# A nanobody against a GPP34 family phosphoprotein

The surface this nanobody covers is a mix of helices and loops, with acidic and basic side chains lying near a hydrophobic stretch. It belongs to a GPP34 family phosphoprotein from unclassified Opitutales, and the sequence may be just one domain. Every structure and every effect on binding described here is predicted by computation, not measured.

Target: MLTFAEEITLLALDDKTGTLMHLPERSLDFALAGALMLELAFKGRIDTDEAFVEVLNRKPTGDVMLDQAMSLIPNTPNLTIQSALARIAKKGDHWERKTLDSLVSKGVLTKKEDKFLWVMRERTYPILDNEKVREVHERIRSDVMDSDLTPPPRDVALIALMNACELSSAVFTPDELEKYRDRIEKISKMDFIAQAVAHSISEIQNAILEVIAFSGI

Starting nanobody: EVQLVESGGGLVQPGGSLRLSCAASGFTVDEYLVAWFRQAPGKEREGVSGISKSDDSTYYADSVKGRFTISSDNAKNTVYLQMNSLRPEDTAVYYCARRNRGVSSGSSLDELFYWGKGTLVTVSS

Modelled complex:
């Protein structure tokens, strides 16, 4: 099963070049930070209350990336979600590399180092399993365009990350975005009354949007 | 704005040592991959060494392994390249560069990095 970090990375991957799309600097860093926080929330390790984050349980998750991300969230009274995101996003190139390496180990991508950039360990990640990459894109497109129903909670979280981090253009054409913008916003804000994580999705999305807007200055 | 200022180049005899410095502003060196490239006359620019503190990784070209050491000082926001056992073939303009995280690895070298102006290293008797 793919993590939020893995799925958001596949949405950002240019399938023609095997490289990540050109995005505003730090957008993917915050997308990965938000993905890690959402995964921790889905696993009951953190919860959010308005603008603040609380670590509920420091029991190891068994996932090295998640445990590392959790260790970056201090036990500080009134820690803002934005502050937690910034702490995690500071290691953005680490999260990116580990996520891509995990996708290689799962047989989704392969790793190819450019001879010209070998010393810098700059890499491309050609798609090895086109079905898995296509599935993520088609699933998100179907949730937005082919249904009025509430998507599964994990898809809501992924769409919220996509929307917050300006990745919608990687999945939808400009015409599709104009037609479905209100639907994407509605999905991103959906309240899952039966799901304890639903408010955390909305609050983490809002915190990402605020951080990205502020960084543009 | 992102700025990278190299210093420490000069003339040195074969077997000698130099330390290059890259003073950074507009970003913190511990959040990005920072690298040294070099370009000898008539040749293409080539990668020499890189450091990513966020990923706890260092990188070296085979031609410089064991002779060059990359390091950083976060308090001074500076990256260093210690060059030992220098050879005439190390003669080049050395450039400090920071990875542009908004640009994919398939892009041109000029787009992949923010570049300093370079510092000349000449290894000659």
């Amino acid at each position: 099963m793919l993590t939020f970090a893995e799925e958001i990375t596949l949405l950002a991957l240019d399938d023609k070049t095997g490289t990540l799309m050109h995005l505003p600097e730090r957008s993917l860093d915050f997308a990965l930070a938000g993905a890690l926080m959402l995964e921790l929330a889905f696993k009951g390790r953190i919860d959010t209350d308005e603008a603040f984050v609380e670590v509920l349980n420091r029991k190891p998750t068994g996932d090295v990336m998640l445990d590392q991300a959790m260790s970056l969230i201090p036990n500080t009274p009134n820690l803002t979600i934005q502050s937690a995101l910034a702490r995690i996003a500071k290691k953005g190139d680490h999260w990116e590399r580990k996520t891509l390496d995990s996708l290689v180990s799962k047989g989704v991508l392969t790793k190819k180092e450019d001879k010209f950039l070998w010393v810098m360990r700059e890499r491309t990640y050609p798609i090895l399993d086109n079905e898995k990459v296509r599935e993520v894109h088609e699933r998100i497109r179907s949730d937005v365009m082919d249904s009025d129903l509430t998507p599964p909670p994990r898809d809501v979280a992924l769409i919220a990350l996509m929307n917050a981090c300006e990745l919608s253009s990687a999945v939808f054409t400009p015409d599709e975005l104009e037609k479905y913008r209100d639907r994407i916003e509605k999905i991103s804000k959906m309240d899952f009354i039966a799901q304890a994580v639903a408010h955390s999705i909305s609050e983490i999305q809002n915190a990402i949007l605020e951080v990205i807007a502020f960084s543009g200055i | 704005e992102v700025q990278l200022v190299e210093s420490g180049g000069g003339l040195v005899q074969p077997g000698g040592s130099l330390r290059l410095s890259c003073a950074a502003s507009g970003f913190t060196v511990d959040e990005y991959l920072v690298a040294w490239f070099r370009q000898a006359p008539g040749k293409e620019r080539e990668g020499v060494s890189g450091i990513s503190k966020s990923d706890d990784s260092t990188y070296y070209a085979d031609s410089v392994k064991g002779r060059f050491t990359i390091s950083s000082d976060n308090a001074k926001n500076t990256v260093y390249l210690q060059m030992n056992s220098l050879r005439p073939e190390d003669t080049a303009v050395y450039y400090c560069a920071r990875r542009n995280r908004g640009v994919s690895s398939g892009s041109s070298l000029d787009e992949l990095f923010y570049w300093g102006k370079g510092t000349l290293v000449t290894v000659s008797s």

Numbering runs sequentially along each chain, without an antibody scheme. Each mutant is built on, and compared with, the baseline, meaning the best design so far.

## CDR2 and its neighbors across the site

What do S54G and Y59N do together? In the binder's CDR2, S54 rests against target K91 and hydrogen-bonds to D93, while Y59 lies on target V119.

Result: The mutant ranks lower, and the model cannot place it confidently. Losing either the serine hydroxyl or the aromatic ring could be responsible.

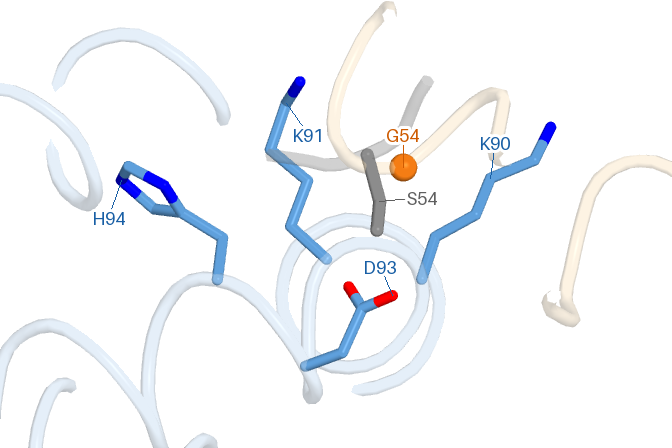
S54G beside target K90, K91, D93 and H94, with the old side chain gray, the new one orange and target residues blue. Only one of the repeated predictions is pictured each time, with dashes for its possible hydrogen bonds; the text counts only contacts that most of the models share.

How does the pair E31D and G102Y fare? Binder E31, in CDR1, forms a salt bridge with target R26 and touches K90. G102, in CDR3, makes a backbone-to-backbone hydrogen bond with target L23.

Result: The pair is predicted to diminish binding sharply, and no reliable pose emerges. Aspartate may fall short of R26, or tyrosine may crowd the target loop.

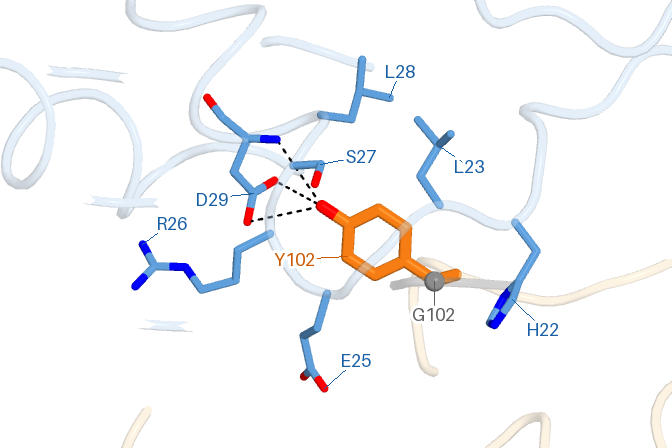
G102Y near target H22, L23, E25, R26 and D29.

What about S54R alone, putting a long, positive side chain where serine meets target K91 and D93?

Result: It ranks far worse, with no dependable placement on the target. Arginine is plausibly too large for this spot at the helix.

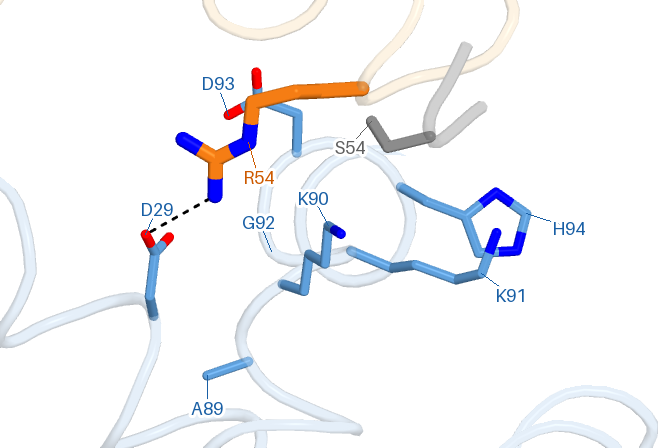
S54R with target D29 and the stretch from A89 to H94.

What follows from S52I? Binder S52, also in CDR2, hydrogen-bonds to target D93.

Result: This mutant is less likely to bind, by the model, and its pose is uncertain. Isoleucine cannot donate a side-chain hydrogen bond, so it probably leaves the carboxylate facing a nonpolar group.

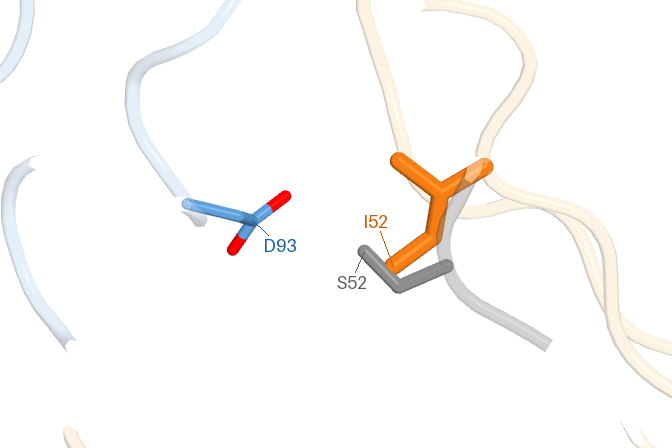
S52I next to target D93.

How do D55Y and G106S compare with the baseline? Binder D55 lies against target H94 and R97, hydrogen-bonding to the first and forming a salt bridge with the second. G106, in CDR3, has no lasting target contact.

Result: The combination is computed to be strongly unfavorable and yields no trustworthy pose. Removing the charge opposite R97 is a likely cause, though an effect of G106S on loop shape cannot be excluded.

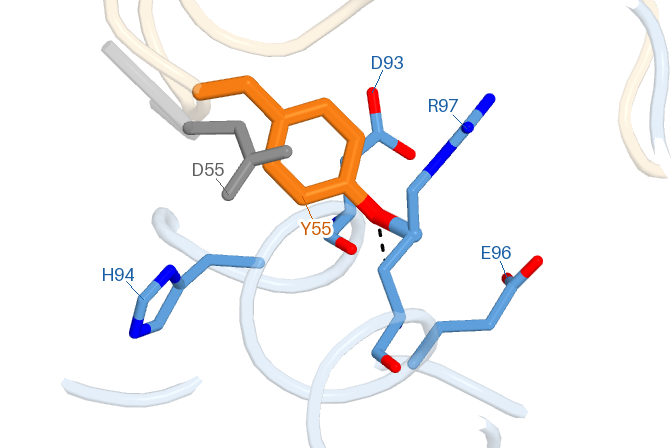
D55Y among target D93, H94, E96 and R97.

What happens with S52N, which exchanges the hydroxyl bonded to target D93 for an amide?

Result: The substitution is predicted to boost binding, and the mutant becomes the baseline. N52 keeps the bond to D93 while its neighbors rearrange. Binder K53 gains a backbone hydrogen bond to target K91, and S54 trades its bond to D93 for bonds to the backbone of K90 and G92. Binder D55 loses its hydrogen bond to H94, and framework F37 leaves target M120. Unlike isoleucine, asparagine can still satisfy D93, and it may seat CDR2 better against the helix.

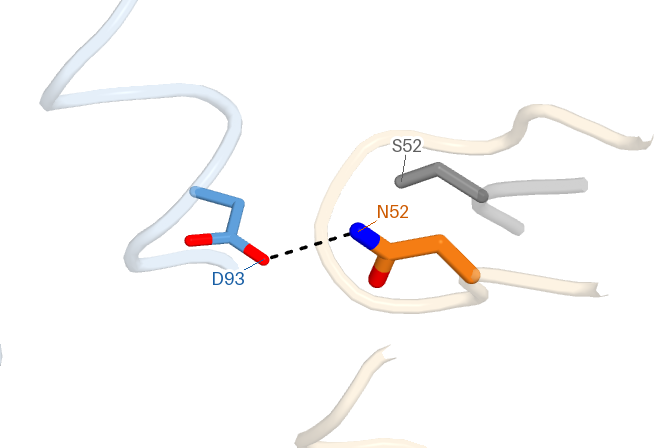
S52N next to target D93.

## CDR3 and CDR2 along the target's loop and helices

What is the effect of R101Y? Binder R101, in CDR3, forms salt bridges with target D29 and D93. It also rests on E25 and hydrogen-bonds to it through the backbone.

Result: The mutant ranks far lower and cannot be positioned with confidence. A neutral ring is probably a poor replacement for a positive charge between two aspartates.

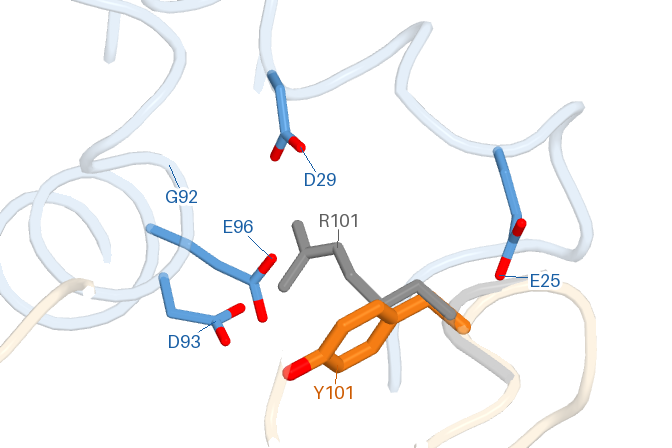
R101Y laid onto the baseline's pose, with target E25, D29, G92, D93 and E96.

What do K53Q and S104P bring? Binder K53 has its backbone hydrogen bond to target K91. S104, in CDR3, bonds to target H22 through both backbone and side chain.

Result: The mutant ranks better, and both substitutions pass into the baseline. Q53 retains the bond to K91, while P104 packs against H22 in place of the hydrogen bonds. Glutamine removes a positive charge near the target's lysines, and proline may stiffen CDR3, but neither can be credited separately.

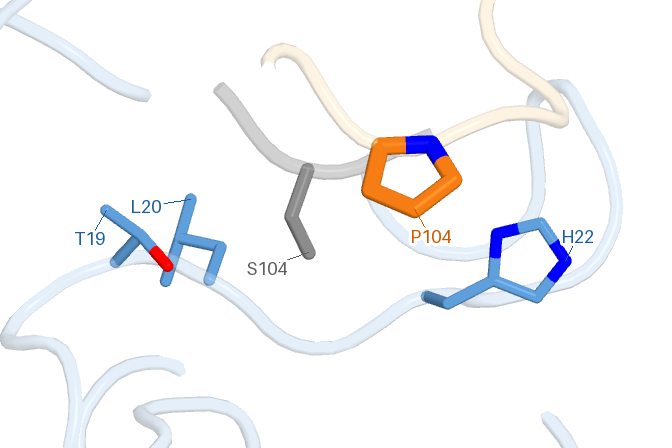
S104P beside target T19, L20 and H22.

How does G102N fare on its own? Binder G102 now makes a backbone hydrogen bond with target H22.

Result: It is computed to be unfavorable. N102 only grazes target H22 through E25, and neighboring R101 loses both its backbone bond and its packing with E25. Glycine's small size or backbone freedom seems to let CDR3 lie close to this loop, which would also fit the earlier G102Y pair.

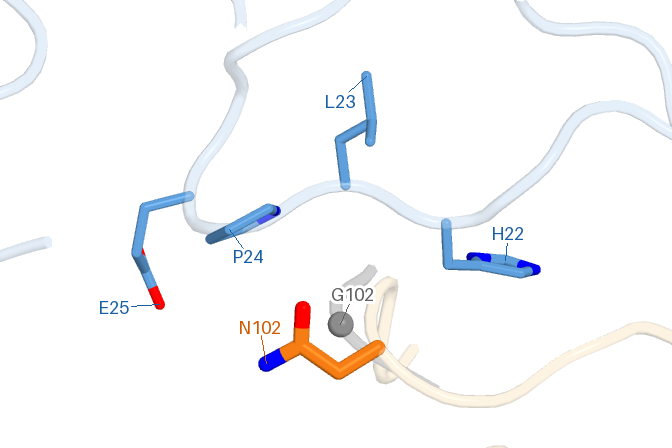
G102N along target H22, L23, P24 and E25.

What does S54D do? In this baseline, binder S54 hydrogen-bonds to the backbone of target K90, G92 and D93, rests on D93, and has a backbone-to-backbone bond with H94.

Result: The mutant is much less likely to bind, by the model, which finds no convincing pose. Aspartate probably cannot reproduce the hydroxyl's bonding, and it brings a negative charge close to D93.

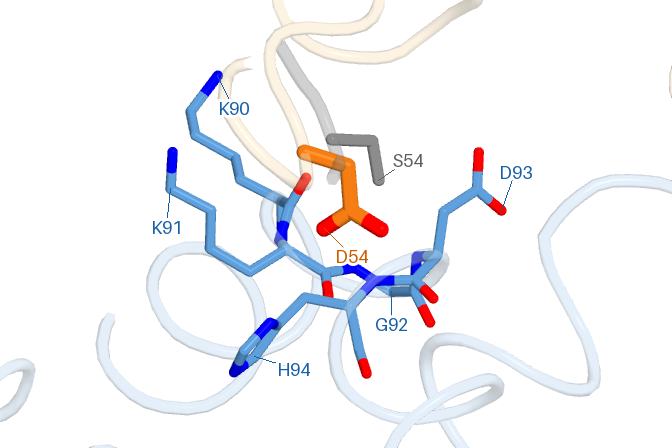
S54D laid onto the baseline's pose, with target K90 through H94.

And S54R on the present baseline, where serine has that same network from target K90 to H94?

Result: It ranks worse, and the pose shifts. R54 forms salt bridges with target D29 and D93, rests on D93 and has backbone bonds with D93 and H94, but it approaches the like-charged R26. Binder S105 picks up target F116, while in CDR1, E31 loses its packing on K90 and Y32 leaves E25 and R26. The new salt bridges apparently do not make up for unsettling the rest of the interface.

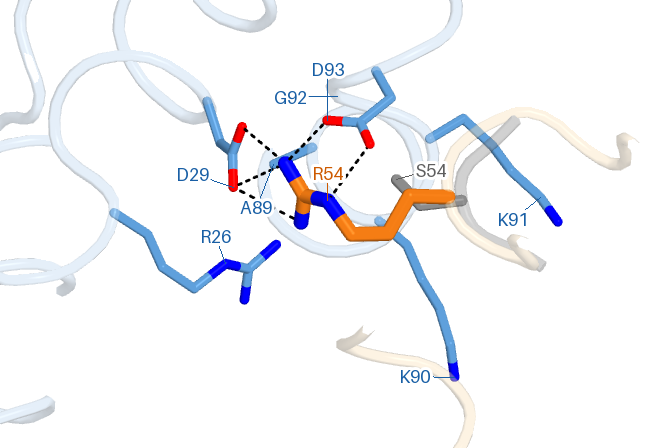
S54R with target R26, D29 and A89 through D93.

What comes of combining D56I with G102E? Binder D56, in CDR2, forms a salt bridge with target K91, and G102 has its backbone bond to H22.

Result: The pair ranks far worse, leaving the pose unresolved. Isoleucine cannot keep the salt bridge, and glutamate adds bulk and negative charge near target E25. Either could account for the drop.

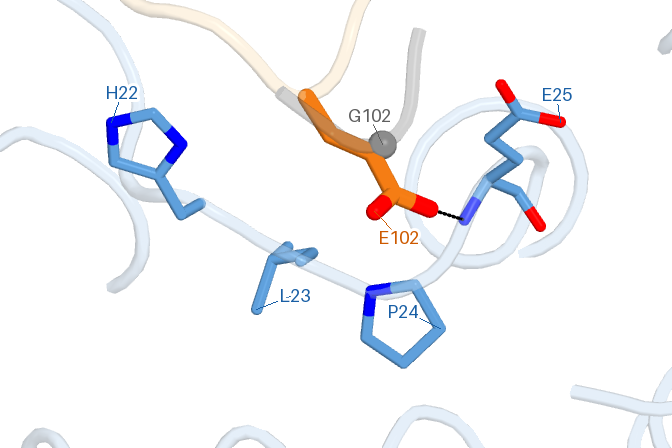
G102E along target H22, L23, P24 and E25.

## The hydrophobic stretch and the acidic patch

How do Y59D and S105R perform? Binder Y59 lies on target F116, W118 and V119 and hydrogen-bonds to the W118 backbone. S105, in CDR3, hydrogen-bonds to target E122.

Result: Together they are predicted to diminish binding greatly. D59 keeps only V119 of its former partners and forms a salt bridge with target R121. R105 pairs with E122, bonds to the R123 backbone and touches T19, E122 and R123. Elsewhere, binder Y32 leaves R26 and R101 loses its backbone bond to E25. Lost aromatic packing may outweigh the new ion pairs, although R105 could also be pushing CDR3 out of place.

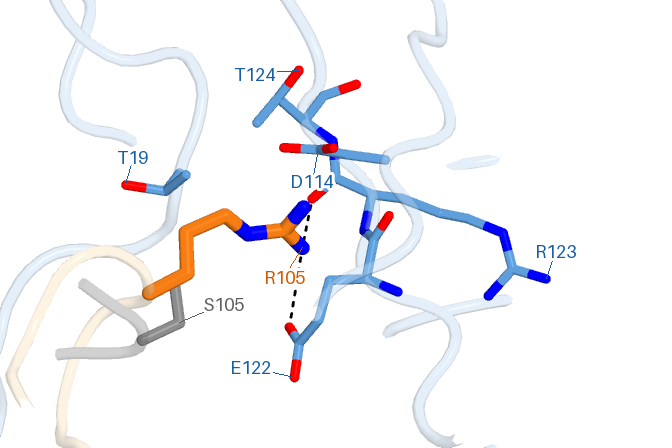
S105R among target T19, D114, E122, R123 and T124.

What about R99G? Binder R99, in CDR3, rests against target M120.

Result: This substitution is computed to be highly unfavorable. G99 makes no persistent target contact. Binder Y32 gains a hydrogen bond to E25 but leaves R26, A61 meets W118 as F37 loses it, and R101 loses its backbone bond to E25. The long side chain probably both covers M120 and supports the shape of CDR3.

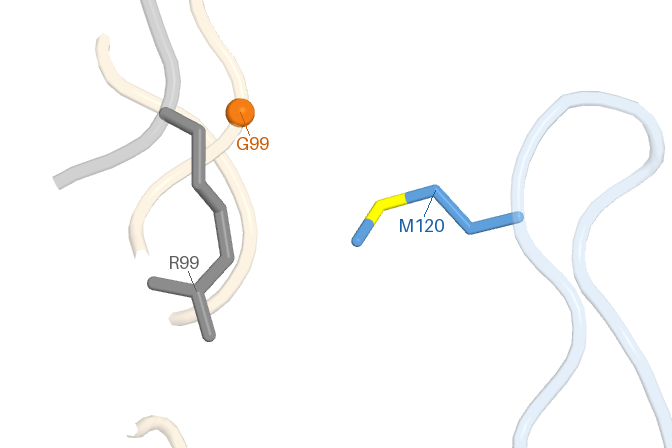
R99G beside target M120.

What does R101K change? Binder R101 bridges target D29 and D93, holds E25 by packing and a backbone bond, and sits near the like-charged R26.

Result: The mutant ranks higher and becomes the baseline. K101 has the same contacts, including the closeness to R26, so they do not explain the gain. Taken with R101Y, it suggests that positive charge matters here.

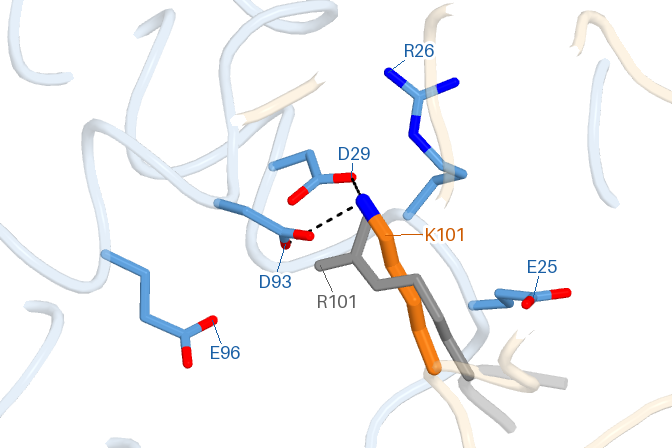
R101K with target E25, R26, D29, D93 and E96.

## What this target wants from a binder

The best design overall carries S52N, K53Q, R101K and S104P. It ranks far better than the starting nanobody, and its predicted interface is confident.

Final nanobody: EVQLVESGGGLVQPGGSLRLSCAASGFTVDEYLVAWFRQAPGKEREGVSGINQSDDSTYYADSVKGRFTISSDNAKNTVYLQMNSLRPEDTAVYYCARRNKGVPSGSSLDELFYWGKGTLVTVSS

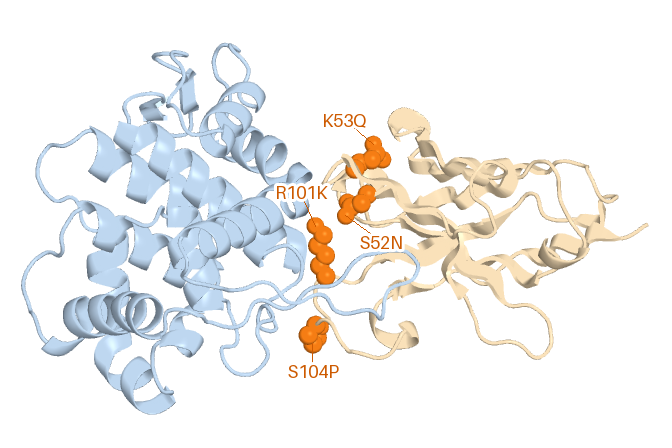
The whole final complex, with the target pale blue, the binder pale orange and side chains that differ from the start as orange spheres.

At the target's K90 to H94 stretch, the predictions favor compact polar side chains: asparagine at binder position 52 to bond with D93, and serine at 54 to bond with the backbone. Between target D29 and D93 they favor a positive charge at 101, with lysine ahead of arginine. Along the loop from H22 to E25 they favor glycine at 102. Q53 and P104 are supported only as a pair.

The modelled interface also sets binder D30, E31, D55 and D56 against target K90, R26, R97 and K91, respectively, and R98 against E25. Binder L33, F37, Y59, R99, L109, L112 and F113 help cover target W118 to M120. Of these positions, only 99 is tested alone, and it appears to need a substantial side chain.

The predictions argue against isoleucine at 52, charged residues at 54, tyrosine at 101, added bulk at 102 and glycine at 99. They also suggest avoiding new salt bridges that come at the cost of existing packing and backbone hydrogen bonds.